# Designing a minibinder for a GCN5-related N-acetyltransferase

The target is a GCN5-related N-acetyltransferase from *Sulfobacillus acidophilus*.

Target sequence: MVIREALASDRNALQSLYEELVSRNVLVTSTQIERFLKDDDNFLFVCDDSGLVLGTAQLGICMDAMFNNQPFAVVENVIVDSRHRRKGVGMRLLHHIETVCRARHCTKIMLVSGAERHGGHALFKRAGYVSDAMVGFKKYLGQSKGKGK

Starting minibinder: MPDVEPEPTPETLPGRRAYVLVQPGPKLTPLYVEAKSPADILEIIRRYARRLAEATGDPVTIEAFEPLD

Computed backbone of the complex, before any changes:
Amino acid sequence: MVIREALASDRNALQSLYEELVSRNVLVTSTQIERFLKDDDNFLFVCDDSGLVLGTAQLGICMDAMFNNQPFAVVENVIVDSRHRRKGVGMRLLHHIETVCRARHCTKIMLVSGAERHGGHALFKRAGYVSDAMVGFKKYLGQSKGKGK
Amino acid sequence: MPDVEPEPTPETLPGRRAYVLVQPGPKLTPLYVEAKSPADILEIIRRYARRLAEATGDPVTIEAFEPLD
């Protein structure tokens, strides 16, 4: 089992995972995957078990104007293949993200999860994320109403 | 062609689990590996380093981190 950055060859697997995550209009391209590989502050992670991609998570590291050399991080698009849950895939993805963020001197990791995603909420809470300390706000800038992020 | 140059040895890797620093060009990211043996971990690291070097066109450096605690 490997947590690694996605390669262009993962396009089809990522497409399928994201179609499970959101309702429509997913288009994963090799070009976009390659952009993540070359970007120093954006990571597209996959969990690869013997050539099968079981899950993915996206990490963005953001400059912080208040704290020199102490960025913050945003996690998006966390999805584990519904056929491979209870294998610790989500936890390994989040633990790897935390390791990357600590090495980058991030002060915090932030994410927003749809209110109805109880399985994801349990995972994030188990990984030490706090849901009751603050209020999250989200505004859609288009005609999308997915099943959440 | 980018070179994949040095390799951690089996003696320097944790038994079945490792975090390994992999760096194609300026980007730095740890790789998490779980396998049955240190030799399997090393093979997985070498395979990924080759794929990454090909995908980025940059040389890949492999650095082993301390074992997981």
């Amino acid at each position: 089992m490997v947590i690694r950055e996605a390669l262009a060859s993962d396009r089809n697997a990522l497409q399928s995972l994201y179609e499970e995550l959101v309702s429509r209009n997913v288009l994963v391209t090799s070009t976009q995957i390659e952009r993540f590989l070359k970007d120093d502050d954006n990571f597209l992670f996959v969990c690869d078990d013997s050539g099968l991609v079981l899950g993915t998570a996206q990490l963005g590291i953001c400059m912080d104007a208040m704290f020199n050399n102490q960025p913050f991080a945003v996690v998006e698009n966390v999805i584990v293949d519904s056929r491979h849950r209870r294998k610790g895939v989500g936890m390994r993805l989040l633990h790897h993200i935390e390791t990357v963020c600590r090495a980058r001197h991030c002060t915090k990791i932030m994410l927003v999860s749809g209110a109805e995603r109880h399985g994801g909420h349990a995972l994030f809470k188990r990984a030490g994320y706090v849901s009751d300390a603050m209020v999250g706000f989200k505004k859609y800038l288009g005609q999308s109403k997915g099943k959440g992020k | 062609m980018p070179d994949v140059e040095p390799e951690p040895t089996p003696e320097t890797l944790p038994g079945r689990r490792a975090y390994v620093l992999v760096q194609p060009g300026p980007k730095l990211t740890p790789l998490y590996v779980e396998a049955k043996s240190p030799a399997d971990i090393l093979e997985i690291i070498r395979r990924y380093a080759r794929r990454l070097a090909e995908a980025t066109g940059d040389p890949v450096t492999i650095e082993a981190f301390e074992p997981l605690d």

Every structure and binding outcome described here is computed rather than measured.

## Step 1: P30M and L31E

With P30M and L31E, predicted binding is much weaker than for the starting design. Both positions lie in the binder's second strand, where P30 rests against the target's V100 and hydrogen-bonds through its backbone to H96, and L31 lies against the target's V2 and R4. The variant has no reliable bound structure. Putting a charge beside a valine may be costly, but methionine could also contribute. Neither substitution is kept.

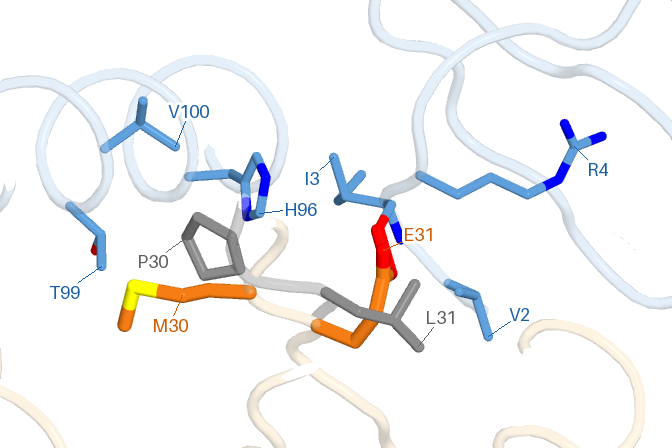
P30M and L31E near the target's V2, R4, H96 and V100, with old side chains gray, new ones orange and target residues blue. Here and below, any dashes link polar atoms that lie close in one sampled model; the text goes by what most predictions agree on, which may be fewer bonds.

## Step 2: Y19N, P26T and P30V

Y19N, P26T and P30V make the design more likely to bind, by the model. In the binder's first strand, Y19 lies against the target's H96 and T99, whereas N19 only grazes T99. Loop position 26 just brushes the target's D40 either way.

The binder's V30 retains proline's contacts and adds side-chain packing against the target's H96. Valine favors strands and has the backbone NH that proline lacks, so it is a plausible source of the gain, though it is not tested alone. All three substitutions carry forward.

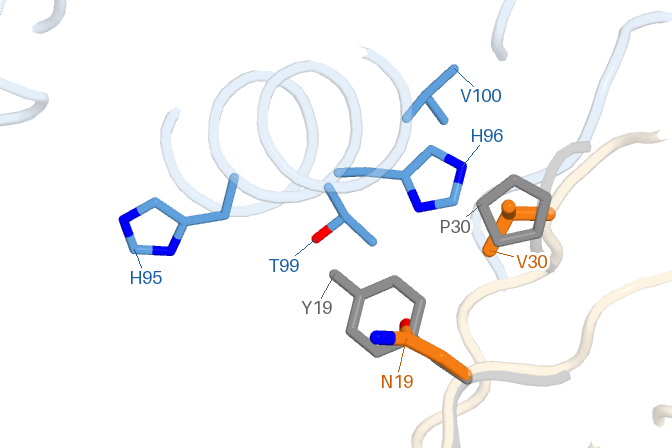
P30V and Y19N beside the target's H96, T99 and V100.

## Step 3: K27L, E34F and Y48D

After K27L, E34F and Y48D, predicted binding is far weaker than for the best design so far. The binder's loop residue K27 forms a salt bridge with the target's E5 and hydrogen-bonds to the backbone of F36, D39 and N42, none of which a leucine side chain can do. In the second strand, E34F removes the charge that pairs with the target's R92. In the first helix, Y48D takes away a ring that lies against the target's R4.

The model cannot place this variant with confidence, so these losses cannot be weighed separately. The set is dropped.

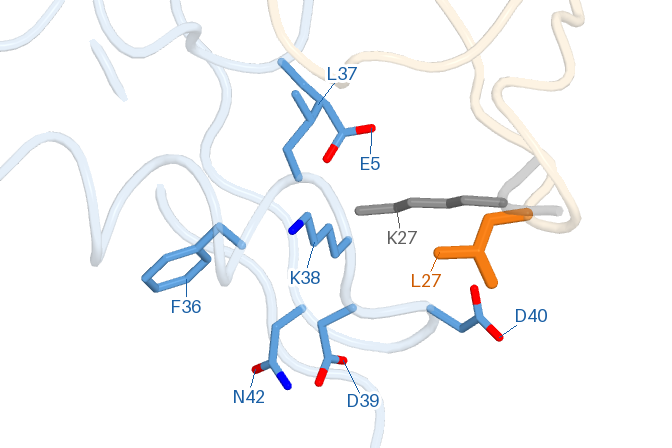
K27L near the target's E5, F36, D39 and N42, with the variant laid onto the earlier design's pose.

## Step 4: L28R and R51Q

Predicted binding is stronger with L28R and R51Q. Binder loop position 28 makes only glancing contact with the target's F43, before and after. On the binder's first helix, R51 touches the target's L7, hydrogen-bonds to S9 and forms a salt bridge with D48, but it also sits near the target's positively charged R4.

Q51 keeps just the L7 contact. Relief from repulsion may outweigh the lost polar bonds, although L28R could also help. Both join the best design so far.

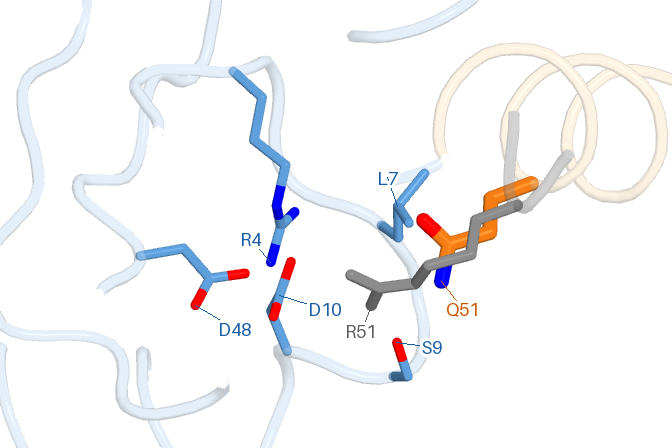
R51Q among the target's R4, L7, S9 and D48.

## Step 5: L31E and E34D

The pair L31E and E34D leaves the design much less likely to bind, by the model. The binder shifts, and its E31 sits by the target's I3, H95 and H96 instead of covering V2 and R4 as leucine does. The binder's D34 still pairs with the target's R92 but loses the backbone hydrogen bond to M1, while K27 loses its bonds to the target's E5, F36 and D39.

New polar contacts form, but apparently do not make up for the original arrangement. The pair is discarded.

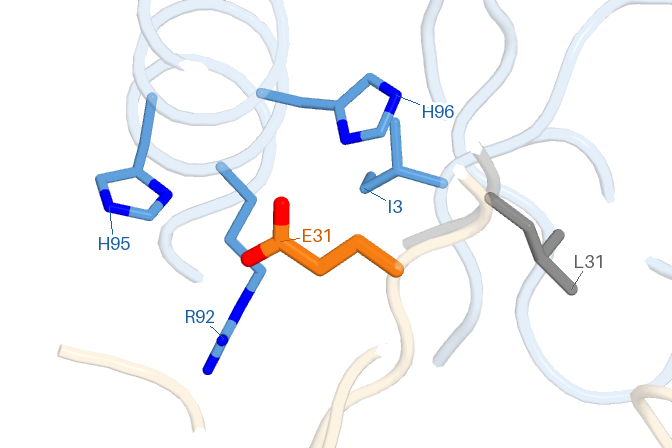
L31E near the target's I3, H95 and H96, with the old binder laid onto the new pose.

## Step 6: V30K and E34I

V30K and E34I sharply weaken predicted binding. No dependable complex emerges. Lysine would bring a charge to where the binder's V30 nestles against the target's H96 and V100, and isoleucine cannot reproduce E34's salt bridge with the target's R92. Either could matter, and neither is retained.

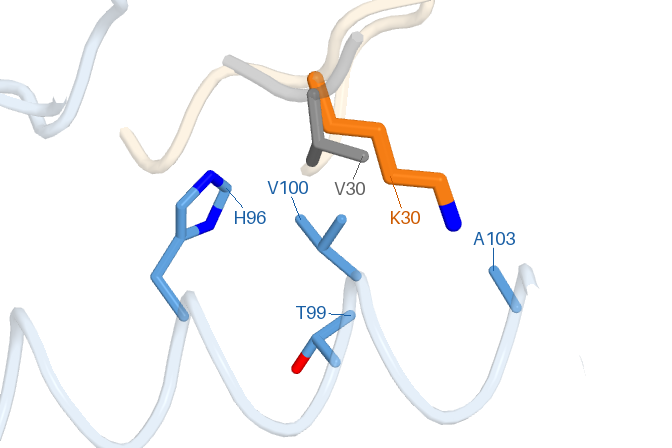
V30K facing the target's H96, T99, V100 and A103.

## Step 7: V30I and E34Q

The design carrying V30I and E34Q is more likely to bind, by the model. With one more carbon, the binder's I30 reaches the target's T99 while holding on to H96 and V100, which suggests a fuller fit against this helix. The binder's Q34 gives up the salt bridge with the target's R92 but preserves the backbone bond to M1.

That salt bridge therefore looks dispensable, and its loss alone is unlikely to explain step 6. This variant becomes the best design so far.

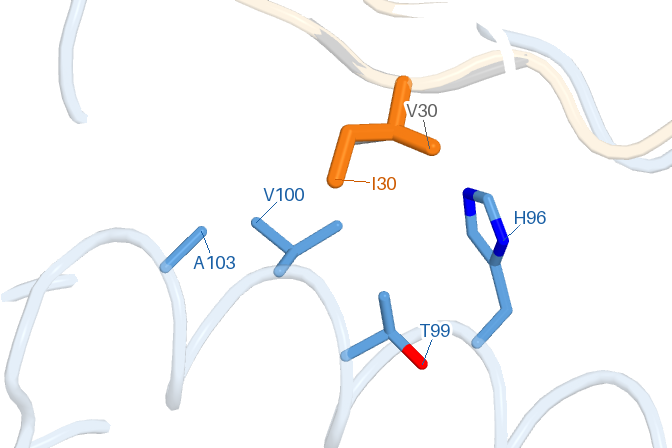
V30I beside the target's H96, T99 and V100.

## Step 8: P8A, L21Y and I30V

Combining P8A, L21Y and I30V makes predicted binding much weaker. The model finds no convincing way to dock the variant. Neither the binder's loop residue P8 nor L21 in its first strand has a steady target contact, and earlier designs accommodate V30, so the contacts do not explain so large a drop. A bulky tyrosine might disturb the binder's own fold. The changes are set aside.

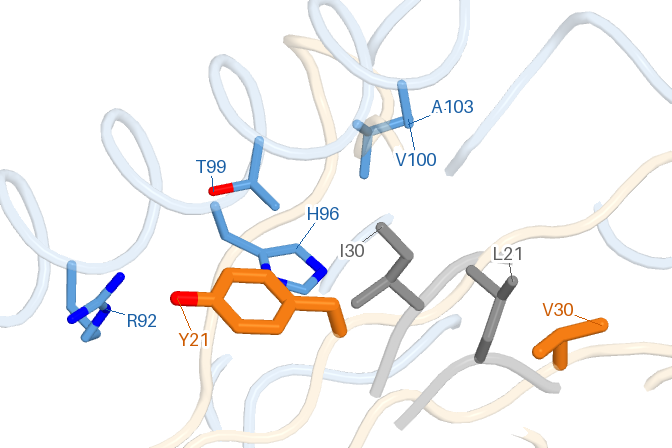
I30V and L21Y with the target's R92, H96, T99 and V100, the variant laid onto the earlier design's pose.

## Step 9: I30V, I44H and Y48V

With I30V, I44H and Y48V, the design is far less likely to bind, by the model. The binder shifts, and its V30 retains the target's H96 but not T99 or V100. In the binder's first helix, H44 still meets the target's V2, though with a more polar side chain, and V48 touches R4 without tyrosine's hydrogen bond to the E5 backbone.

The binder's L31 also leaves the target's V2, and the binder's R47 approaches the like-charged R4. Several small losses may be adding up. Nothing is carried forward.

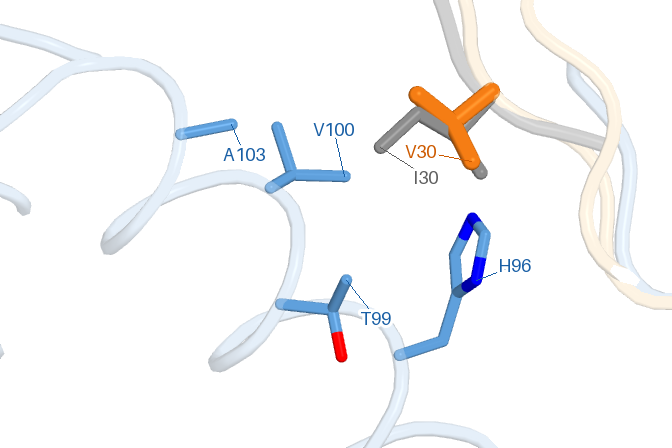
I30V with the target's H96, T99, V100 and A103.

## Step 10: E11D and T56I

Predicted binding becomes much weaker with E11D and T56I. In a binder loop, D11 gains a salt bridge with the target's R92, where E11 has no steady contact. On the first helix, I56 leans on the target's L37, and the hydrogen bond from T56's backbone to the target's K38 disappears. The binder's I30 also loses the target's T99.

These exchanges do not clearly account for the size of the drop, but they show that an added salt bridge is no guarantee of improvement. Both substitutions are rejected.

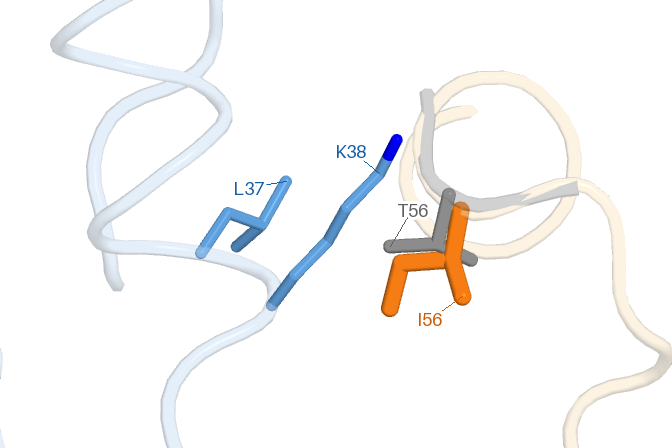
T56I next to the target's L37 and K38.

## Step 11: E11A, I30V and I44H

E11A, I30V and I44H give weaker predicted binding. Binder position 11 has no lasting target contact in either form, H44 stays against the target's V2, and V30 falls short of the target's T99. Reduced nonpolar packing is a reasonable explanation.

The decline is milder than in step 9, which shares I30V and I44H but has Y48V in place of E11A, hinting that the binder's Y48 helps in this setting. The best design so far stands.

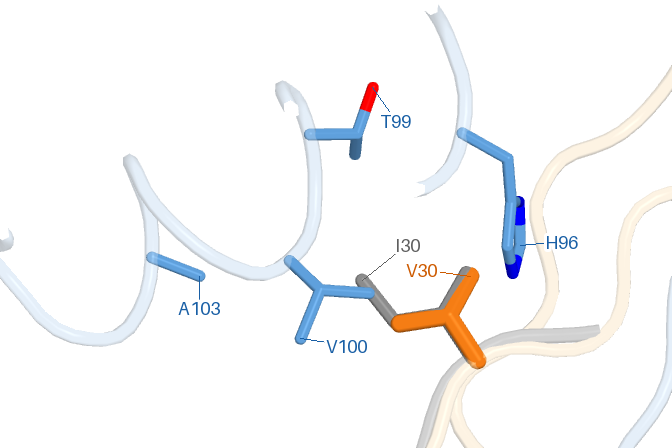
I30V alongside the target's H96, T99 and V100.

## Step 12: Q34E and Y48V

Q34E and Y48V leave predicted binding about the same. The binder's E34 regains the salt bridge with the target's R92 and packs against M1. Its V48 touches the target's V2 and R4 but loses the hydrogen bond to E5. Elsewhere, the binder's I30, L31 and T56 lose contact with the target's T99, V2 and K38, respectively.

Gains and losses may cancel, and tyrosine is evidently not essential at binder position 48. The pair is not adopted.

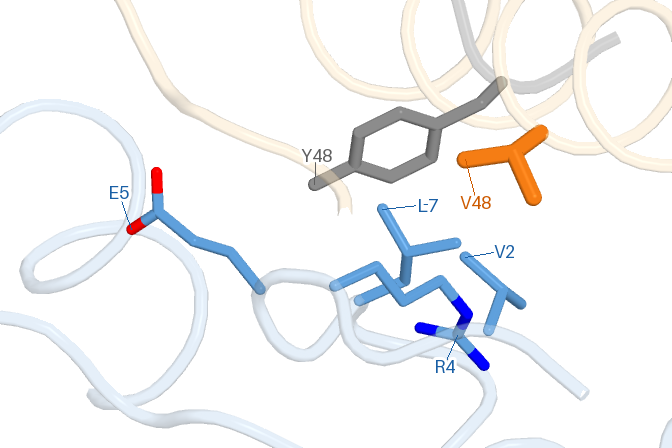
Y48V near the target's V2, R4, E5 and L7.

## Step 13: I30V, Q34E and I62V

By the model, I30V, Q34E and I62V make the design less likely to bind. The binder's E34 again pairs with the target's R92, but V30 misses the target's T99, and the binder's T56 loses its bond to K38. Position 62, in the binder's third strand, has no steady target contact.

Because this nearly reverses step 7, the result supports I30 with Q34 over V30 with E34, though I62V may contribute. The earlier residues stay.

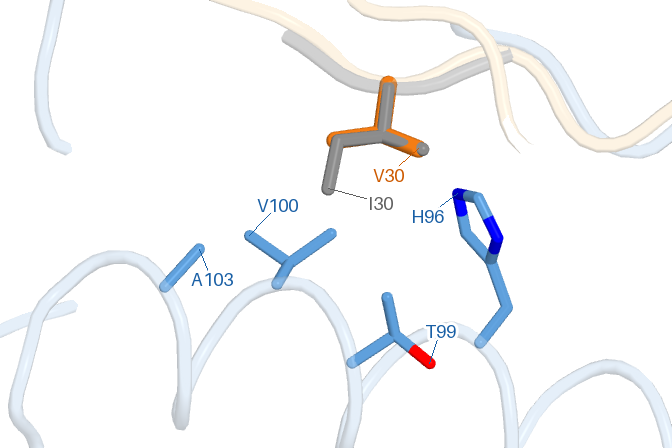
I30V opposite the target's H96, T99, V100 and A103.

## Step 14: E11I, L31G and Q51E

The variant with E11I, L31G and Q51E is much less likely to bind, by the model. Its bound position is too uncertain to read. Glycine removes the binder side chain covering the target's V2 and R4 and tends to loosen a strand, making L31G the leading suspect. Still, Q51E puts a charge by the target's nonpolar L7, and E11I changes a loop with no steady contact. None is kept.

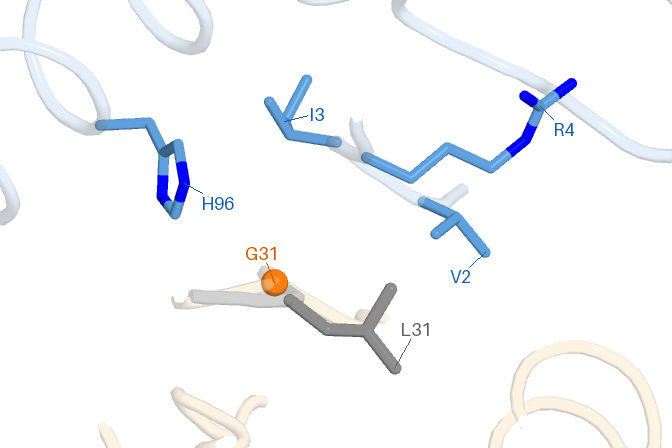
L31G beside the target's V2, I3, R4 and H96.

## Step 15: I30L, L31Q and Q51M

Predicted binding is far weaker for I30L, L31Q and Q51M. The binder's L30 makes the same contacts as isoleucine, and M51 still touches the target's L7. The binder's Q31, however, only skims the target's I3, R4 and H96 and no longer covers V2. The bond from the binder's T56 to the target's K38 is lost too.

Even an uncharged polar residue seems a poor replacement for L31, although the substitution is not isolated. The set is dropped.

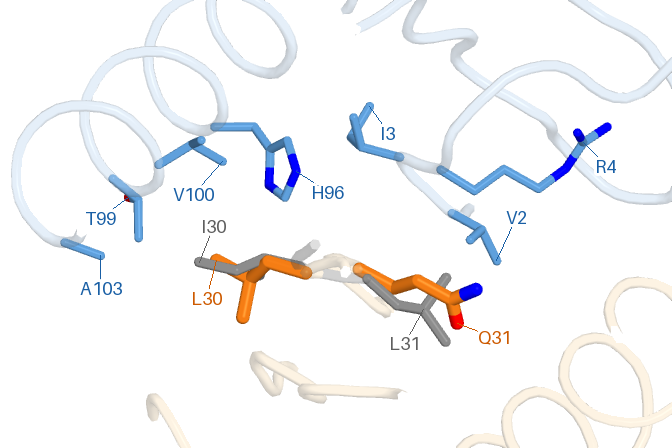
I30L and L31Q with the target's V2, R4, H96, T99 and V100.

## Step 16: T26K and V33Y

T26K and V33Y greatly weaken predicted binding. The model yields no trustworthy complex. The binder's T26 only brushes the target's D40, and V33, in the second strand, only brushes M1, so lost contacts explain little. Lysine might be expected to suit the nearby aspartate, while tyrosine could crowd the strand's surroundings. Neither carries forward.

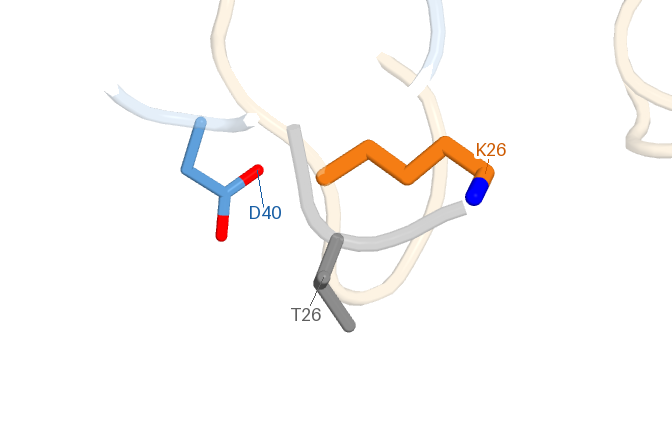
T26K near the target's D40.

## The best design overall

The design from step 7 is the best, differing from the start by Y19N, P26T, L28R, P30I, E34Q and R51Q. Its predicted binding is much stronger than the starting design's, and its interface is modelled with confidence.

Final minibinder: MPDVEPEPTPETLPGRRANVLVQPGTKRTILYVQAKSPADILEIIRRYARQLAEATGDPVTIEAFEPLD

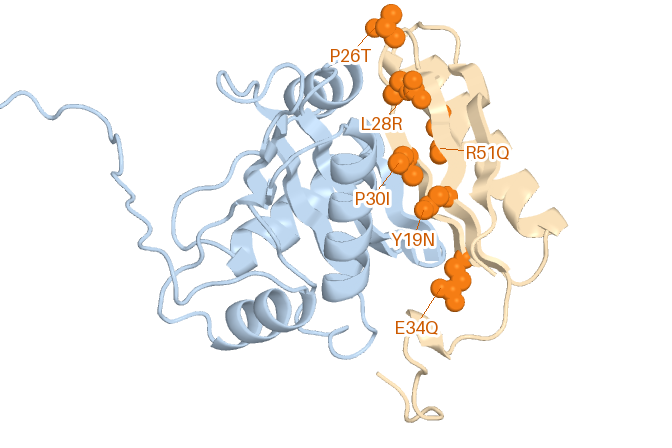
The whole final complex, with the target pale blue, the binder pale orange and side chains that differ from the start as orange spheres.

## What this target wants from a binder

The predictions favor a binder strand paired with the target's first strand, through backbone hydrogen bonds from binder positions 32 and 34 to the target's I3 and M1. Along it, they favor isoleucine at 30, against the target's H96, T99 and V100, and leucine at 31, over V2 and R4. Glutamine suits binder position 34, where a salt bridge to the target's R92 appears optional.

The favored design also has K27 engaging the target's E5 and the backbone of F36, D39 and N42. Its helix offers nonpolar I44 to the target's V2, Y48 to R4 and E5, neutral Q51 to L7, and T56's backbone to K38, though Y48 can give way to valine in some settings.

The predictions argue against polar residues or glycine at binder position 31, lysine at 30, positive charge near the target's R4, and bulky rings at binder positions 21 and 33. Since substitutions always come in groups, each preference is an inference, and the best supported is to preserve close nonpolar packing at binder positions 30 and 31.